# Nanobody mutations against ribonuclease P protein

The target was the ribonuclease P protein component from Bacteroidota: MIRRYTFSKEERLTSATTITRLFESGHSLVAYPLKVVWMASPGEHPFPAQVAFAVSRRIFRRAVDRNLLKRRMREAWRLHKPSFYEACGENKVTLMVIYIAREPLPMIQIEKAMVSAINRISARKIP

The starting nanobody (VHH), numbered sequentially along its chain, was: EVQLVESGGGVVQPGGSLRLSCVASRILHETHDHAWYRQTPGNQRDWLATILPTLQYIYADSVKGRFTVSRDNAKNTVYLQMNSLRPEDTALYYCRDFREIYWGQGTLVTVSS

Modelled complex:
């Protein structure tokens, strides 16, 4: 049985410059309760993808609620990223996953949306 | 905590080949990622190659087609096969298990006539 994959800090998108480019040039789709924005990575990084997770402070004013939703999104990504990584091949992708629902939804719904987003992005031949 | 020890560096002529080894102090797990980096004096470490638990391999453009990374879990060893070496490949080479924050001492590769 293959063990679950890790999610290291080097797989995280942290560059403010890159985030700005992502919103200027990125593609987007909605798989409710998620919105995903993505582009070909502008630079080298050690994994097929770098990803950031965002939850609106205006909608979720308590940090504990935002952190819970971010944790659910990260776990959903971690569990399903291997198929996305395979689809990337030699290409590198930068993504942001944004929680767009106005209420906290359970892990099962977030995971279904993540899988849907991954499959739909993978079907578009990423440059 | 995983300690990684790099070896296999040396002096080779341009166009030559060298295989680097990275031995882990603990059993390598299929669920963990491993990578190679190199560093020249005064510069940051440059990423070269990553091997994923699914045996997917990715490479920096500067080494694609010349370098090959592999892993032997039975020997707790990650390898970097370097072919068609150039003077620009002269550097201190490091391996990485992304669970660790510390770097090893590295292994020196010198490519010169």
């Amino acid at each position: 049985m293959i063990r679950r994959y890790t999610f290291s800090k080097e797989e995280r998108l942290t560059s403010a410059t890159t985030i700005t480019r992502l919103f200027e040039s990125g593609h987007s789709l909605v798989a409710y309760p998620l919105k995903v924005v993505w582009m070909a990575s502008p630079g080298e990084h050690p994994f097929p993808a770098q990803v950031a997770f965002a939850v609106s402070r205006r909608i979720f004013r308590r940090a504990v609620d935002r952190n819970l939703l971010k944790r659910r999104m990260r776990e959903a990504w971690r569990l399903h990223k291997p198929s996305f990584y395979e689809a990337c091949g030699e290409n590198k992708v930068t993504l942001m996953v944004i929680y767009i629902a106005r209420e906290p939804l359970p892990m099962i719904q977030i995971e279904k949306a993540m899988v849907s987003a991954i499959n739909r992005i993978s079907a578009r031949k990423i440059p | 905590e995983v300690q990684l020890v790099e070896s296999g560096g040396g002096v080779v002529q341009p166009g030559g080949s060298l295989r680097l080894s990275c031995v882990a102090s603990r059993i390598l797990h299929e669920t963990h990622d491993h990578a190679w980096y190199r560093q020249t004096p005064g510069n940051q470490r440059d990423w070269l190659a990553t091997i994923l638990p699914t045996l997917q391999y990715i490479y920096a453009d500067s080494v694609k087609g010349r370098f090959t990374v592999s892993r032997d879990n039975a020997k707790n060893t990650v390898y970097l096969q370097m072919n068609s070496l150039r003077p620009e490949d002269t550097a201190l080479y490091y391996c990485r298990d992304f669970r660790e924050i510390y770097w090893g001492q590295g292994t020196l590769v010198t490519v010169s006539s």

All structures and effects on binding were computational predictions, not measurements.

## P to S at position 53, Q to G at position 56, I to Y at position 58

With these three CDR2 mutations, the candidate's predicted affinity was lower than that of the starting baseline. Binder P53 had packed against target Y5, Q56 had hydrogen-bonded to the backbone of target Y85, E86 and G89, and I58 had rested on target F47 and P48. Glycine cannot make side-chain hydrogen bonds, but the candidate had no reliable pose and no single mutation could be blamed. All three were dropped.

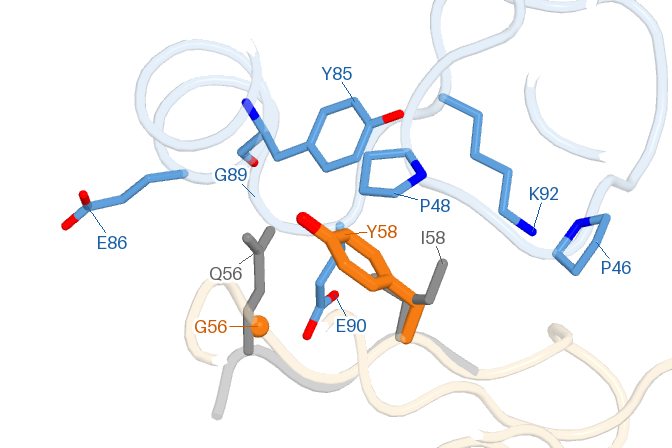
I to Y at position 58 and Q to G at position 56, overlaid on the baseline pose near target P48, Y85 and E86, with old side chains gray, new ones orange and target residues blue. The close-ups each come from a single predicted structure, whose polar contacts are dashed; the text follows the consensus of the predictions, so the two can differ.

## L to Y at position 52, T to V at position 54, F to N at position 98

For binding, this combination was predicted to be detrimental. Binder L52 had touched target F47, P48 and Y85, T54 had touched target Y5, and F98 in CDR3 had lain against target E10, P46 and F47. The candidate could not be placed with confidence. Changing two hydrophobic contacts together may have been costly, and the baseline stood.

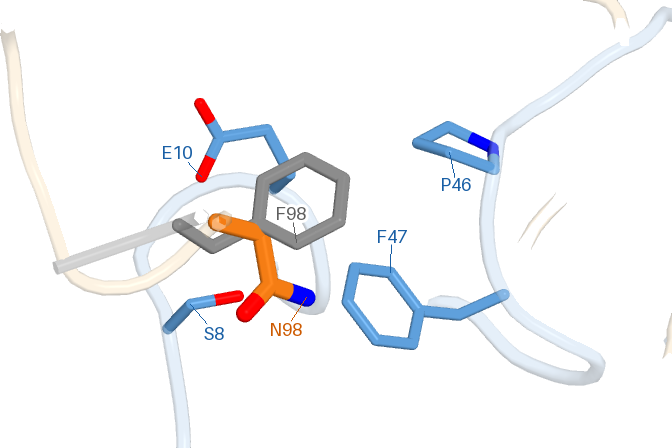
F to N at position 98, overlaid on the baseline pose beside target E10, P46 and F47.

## L to N at position 52

The modelled interface for this mutation was likely worse than the baseline's. No dependable pose emerged. Asparagine is close to leucine in size but polar, so it probably suited the rings of target F47, P48 and Y85 poorly. Leucine stayed.

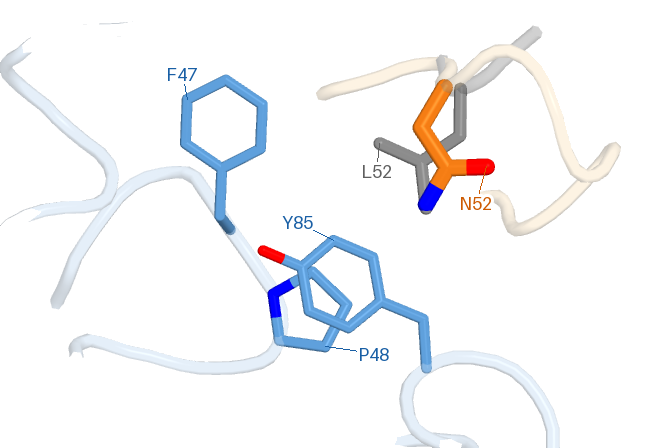
L to N at position 52, overlaid on the baseline pose near target F47, P48 and Y85.

## F to Y at position 98

This candidate's predicted affinity appeared lower than the baseline's. Tyrosine added only a hydroxyl, yet the pose became uncertain. The space by target E10, P46 and F47 may not have accommodated a longer, more polar side chain. The mutation was discarded.

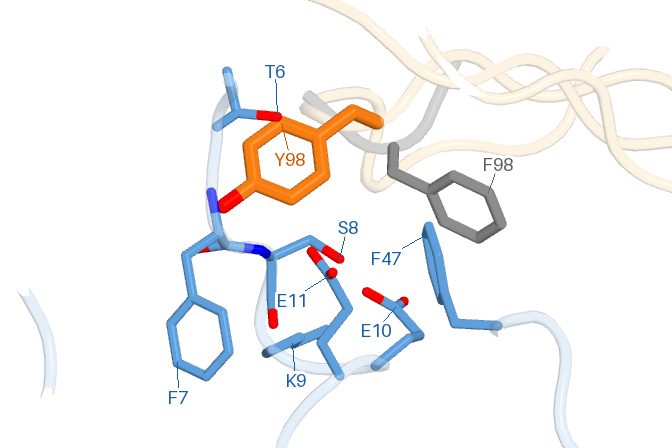
F to Y at position 98, overlaid on the baseline pose near target S8, E10, E11 and F47.

## F to E at position 98

Glutamate here was computed to harm binding and was not kept. The binding mode was unresolved, but the mutation plausibly removed hydrophobic cover from target P46 and F47 while bringing a negative charge toward target E10.

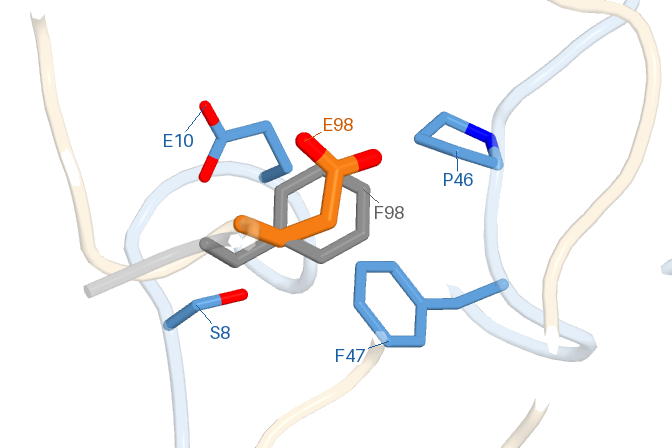
F to E at position 98, overlaid on the baseline pose beside target E10, P46 and F47.

## T to D at position 50

The predicted interface was likely poorer with this CDR2 mutation. Binder T50 had hydrogen-bonded to the backbone of target P46, whereas the candidate found no clear placement. Proline's backbone offers only an acceptor, and charged aspartate cannot donate as threonine does, which may explain the loss. Threonine remained.

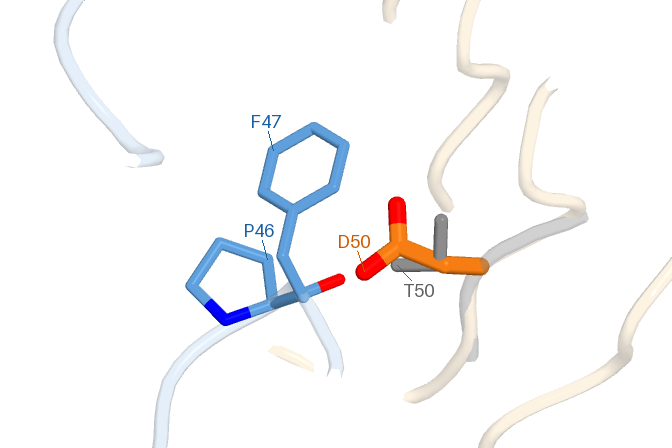
T to D at position 50, overlaid on the baseline pose near target P46 and F47.

## D to L at position 33, Q to F at position 56, F to N at position 98

This candidate seemed to have lower predicted affinity than the baseline and was set aside. Binder D33 in CDR1 had packed on target F47, close to the like charge of target E11. Leucine removed that charge, but the other mutations took away Q56's hydrogen-bonding amide and F98's ring. With no trustworthy pose, their effects could not be separated.

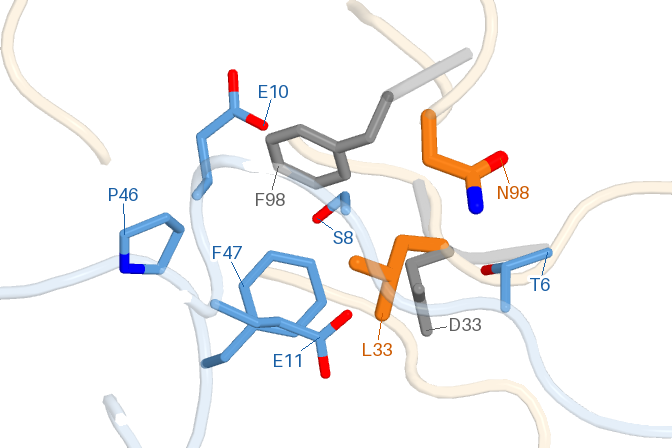
F to N at position 98 and D to L at position 33, overlaid on the baseline pose near target E11, P46 and F47.

## D to E at position 33

For predicted binding, this mutation was unfavorable, and the baseline was unchanged. The pose was uncertain. Glutamate kept the negative charge on a longer arm, possibly worsening repulsion from target E11 without improving packing on target F47.

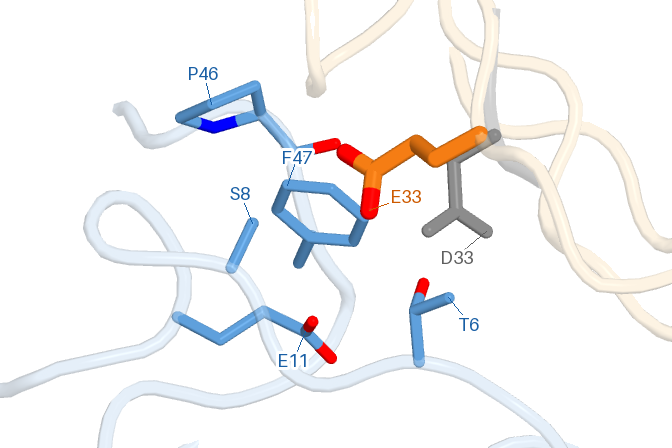
D to E at position 33, overlaid on the baseline pose near target E11 and F47.

## T to S at position 54

The modelled interface was likely better with this mutation, and the candidate became the baseline. Binder T54 had packed against target Y5, while serine, one methyl group smaller, only grazed target R3 and E86. These contacts did not explain the gain.

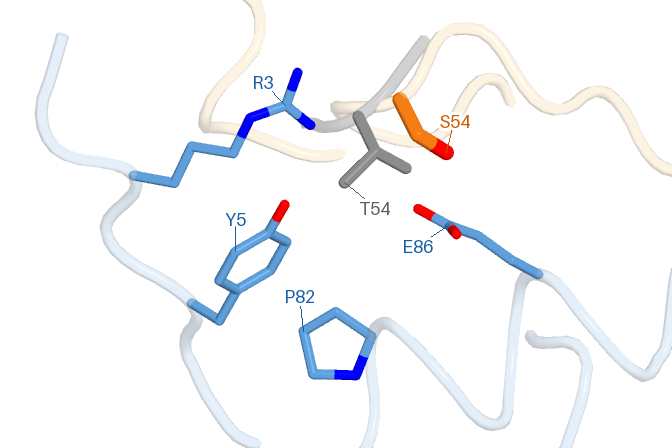
T to S at position 54, with target R3, Y5, P82 and E86.

## D to Y at position 33, Y to R at position 59, R to Y at position 99

This candidate's predicted affinity appeared higher than the baseline's, and all three mutations were carried forward. Binder Y33 kept aspartate's contact with target F47 and also reached helical target residues K81 and Y85. In CDR2, Y59 had only brushed target E44 and K92, whereas R59 formed a salt bridge and a backbone hydrogen bond with target E90. In CDR3, R99 had lacked a steady partner, while Y99 packed on target T6.

Elsewhere, binder E30 gained a salt bridge to target R3, and binder T31 gained contacts with target R4 and Y5. Binder W47, L52 and Q56 lost contacts with target E44, F47 and Y85, respectively. Added aromatic packing and charge pairing probably outweighed those losses, though this candidate could not apportion the credit.

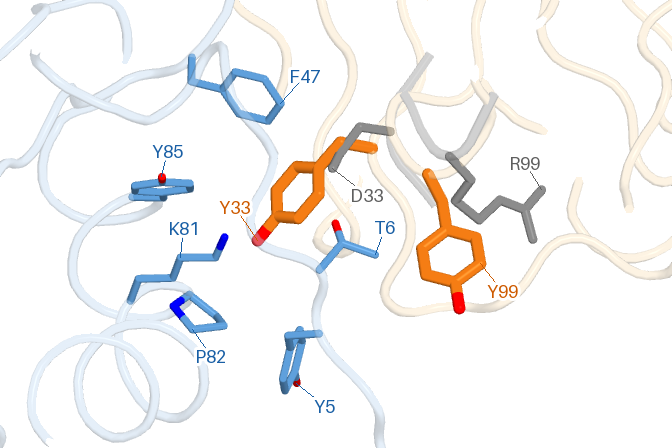
D to Y at position 33 and R to Y at position 99, with target T6, F47, K81 and Y85.

## I to R at position 58

This mutation was predicted to be strongly detrimental to binding. Binder I58 had packed on target F47, P48 and E90, and the candidate had no credible pose. Although arginine could in principle pair with target E90, compact hydrophobic packing apparently mattered more. Isoleucine stayed.

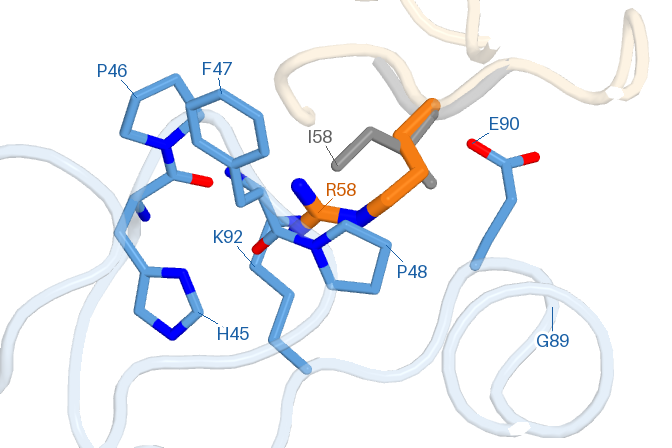
I to R at position 58, overlaid on the baseline pose near target F47, P48 and E90.

## F to L at position 98

The computed interface was likely far better than the baseline's, and leucine was adopted. It kept phenylalanine's packing on target P46 and F47 but no longer touched target E10. Binder W47 regained target E44, I58 reached target K92, and Y99 reached target S8. Meanwhile, binder E30 and T31 lost contacts with target R3 and R4.

Unlike tyrosine and glutamate, both tested on the starting design, leucine was fully nonpolar. Being smaller than phenylalanine, it may have let neighboring residues settle more closely.

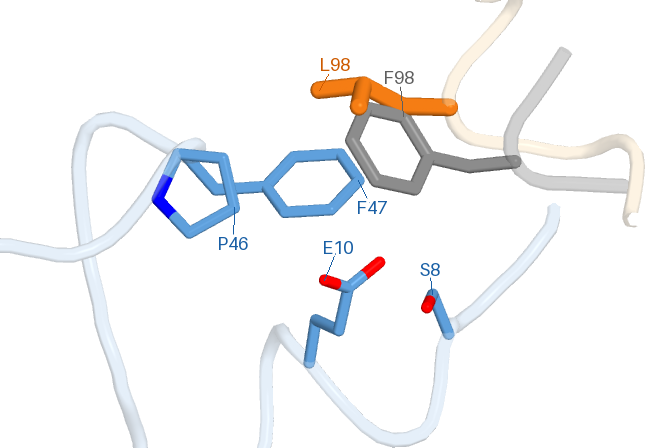
F to L at position 98, with target S8, E10, P46 and F47.

## L to S at position 52, L to A at position 98, Y to W at position 99

This candidate's predicted affinity seemed far lower than the baseline's, and it was dropped. Binder L52 had covered target P48 and Y85, and L98 had covered target P46 and F47. Binder Y99 had packed on target T6, S8, E11 and F47 and hydrogen-bonded to target E11 and K81. No convincing pose remained. Shrinking both leucines and losing the tyrosine hydroxyl could each have contributed.

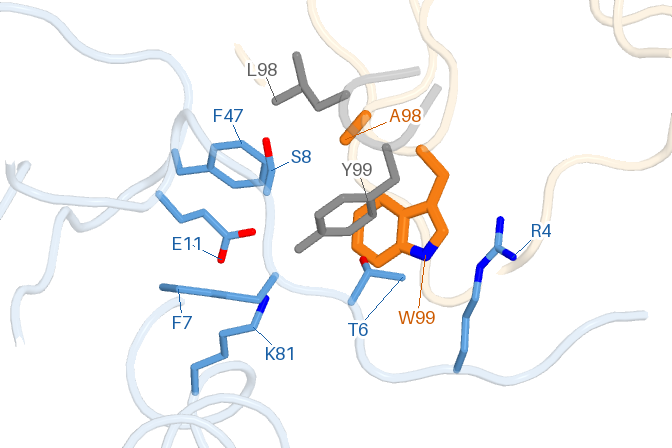
Y to W at position 99 and L to A at position 98, overlaid on the baseline pose near target E11, F47 and K81.

## Y to S at position 57

For binding, this CDR2 mutation was predicted to be roughly neutral. Tyrosine and serine both only skimmed target G89 and E90, suggesting that the ring contributed little to the interface. The baseline kept tyrosine.

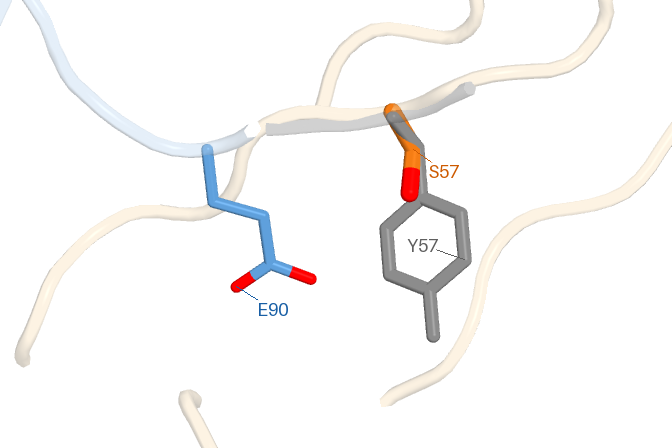
Y to S at position 57, beside target E90.

## L to P at position 52

The modelled interface was likely far worse with proline, which was not retained. Leucine's packing on target P48 and Y85 gave way to no steady contact. Binder I58 also lost target K92, and binder Y99 lost its packing on target E11 and its hydrogen bond to target K81. Proline's short reach and constrained backbone may have shifted CDR2 and unsettled the wider interface.

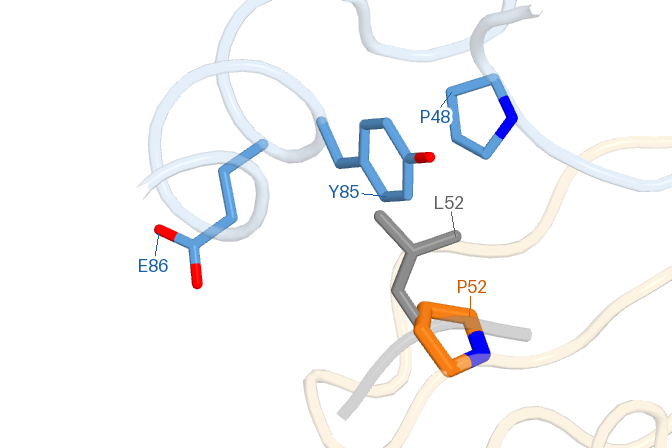
L to P at position 52, with target P48, Y85 and E86.

## R to Y at position 59

Restoring the original tyrosine gave a predicted affinity far below the baseline's, so arginine stayed. Binder R59 had made a salt bridge with target E90 and a backbone hydrogen bond with target K92. The candidate could not be placed reliably. This reversal isolated position 59 and suggested that the charge pair was important in this background.

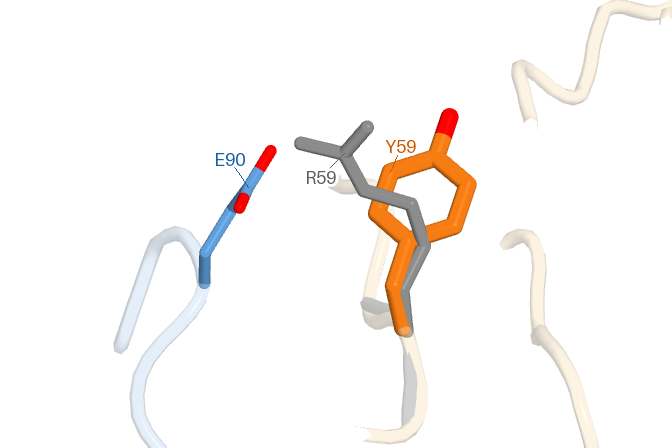
R to Y at position 59, overlaid on the baseline pose beside target E90.

## The final design and the target's preferences

The best design carried D to Y at position 33, T to S at position 54, Y to R at position 59, F to L at position 98 and R to Y at position 99. Its interface was confidently modelled, and its predicted binding was far better than the start's.

Its sequence was: EVQLVESGGGVVQPGGSLRLSCVASRILHETHYHAWYRQTPGNQRDWLATILPSLQYIRADSVKGRFTVSRDNAKNTVYLQMNSLRPEDTALYYCRDLYEIYWGQGTLVTVSS

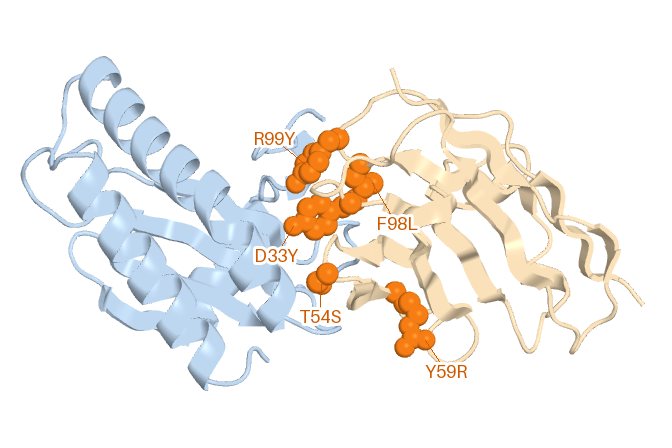
The whole final complex, with the target pale blue, the binder pale orange and side chains that differ from the start as orange spheres.

The predictions favored hydrophobic cover around the target loop containing P46, F47 and P48. Binder L52, I58 and L98 supplied aliphatic packing, alongside Y33 and framework W47. Binder Y99 combined ring packing with hydrogen bonds to target E11 and K81, although neither new tyrosine was tested alone. Binder T50 and Q56 provided neutral hydrogen-bonding groups for the backbone of target P46 and E86.

Around that core, the predictions favored complementary charge, most clearly binder R59 with target E90. Binder R96 also paired with target E10, and binder E100 with target R4, but neither was varied. Serine was preferred to threonine at position 54, and position 57 tolerated a much smaller side chain.

The predictions argued against asparagine or proline at position 52, arginine at 58, tyrosine at 59, aspartate at 50, glutamate at 33, and tyrosine or glutamate at 98. Overall, they favored well-fitted nonpolar side chains at the center and matched polar groups around them.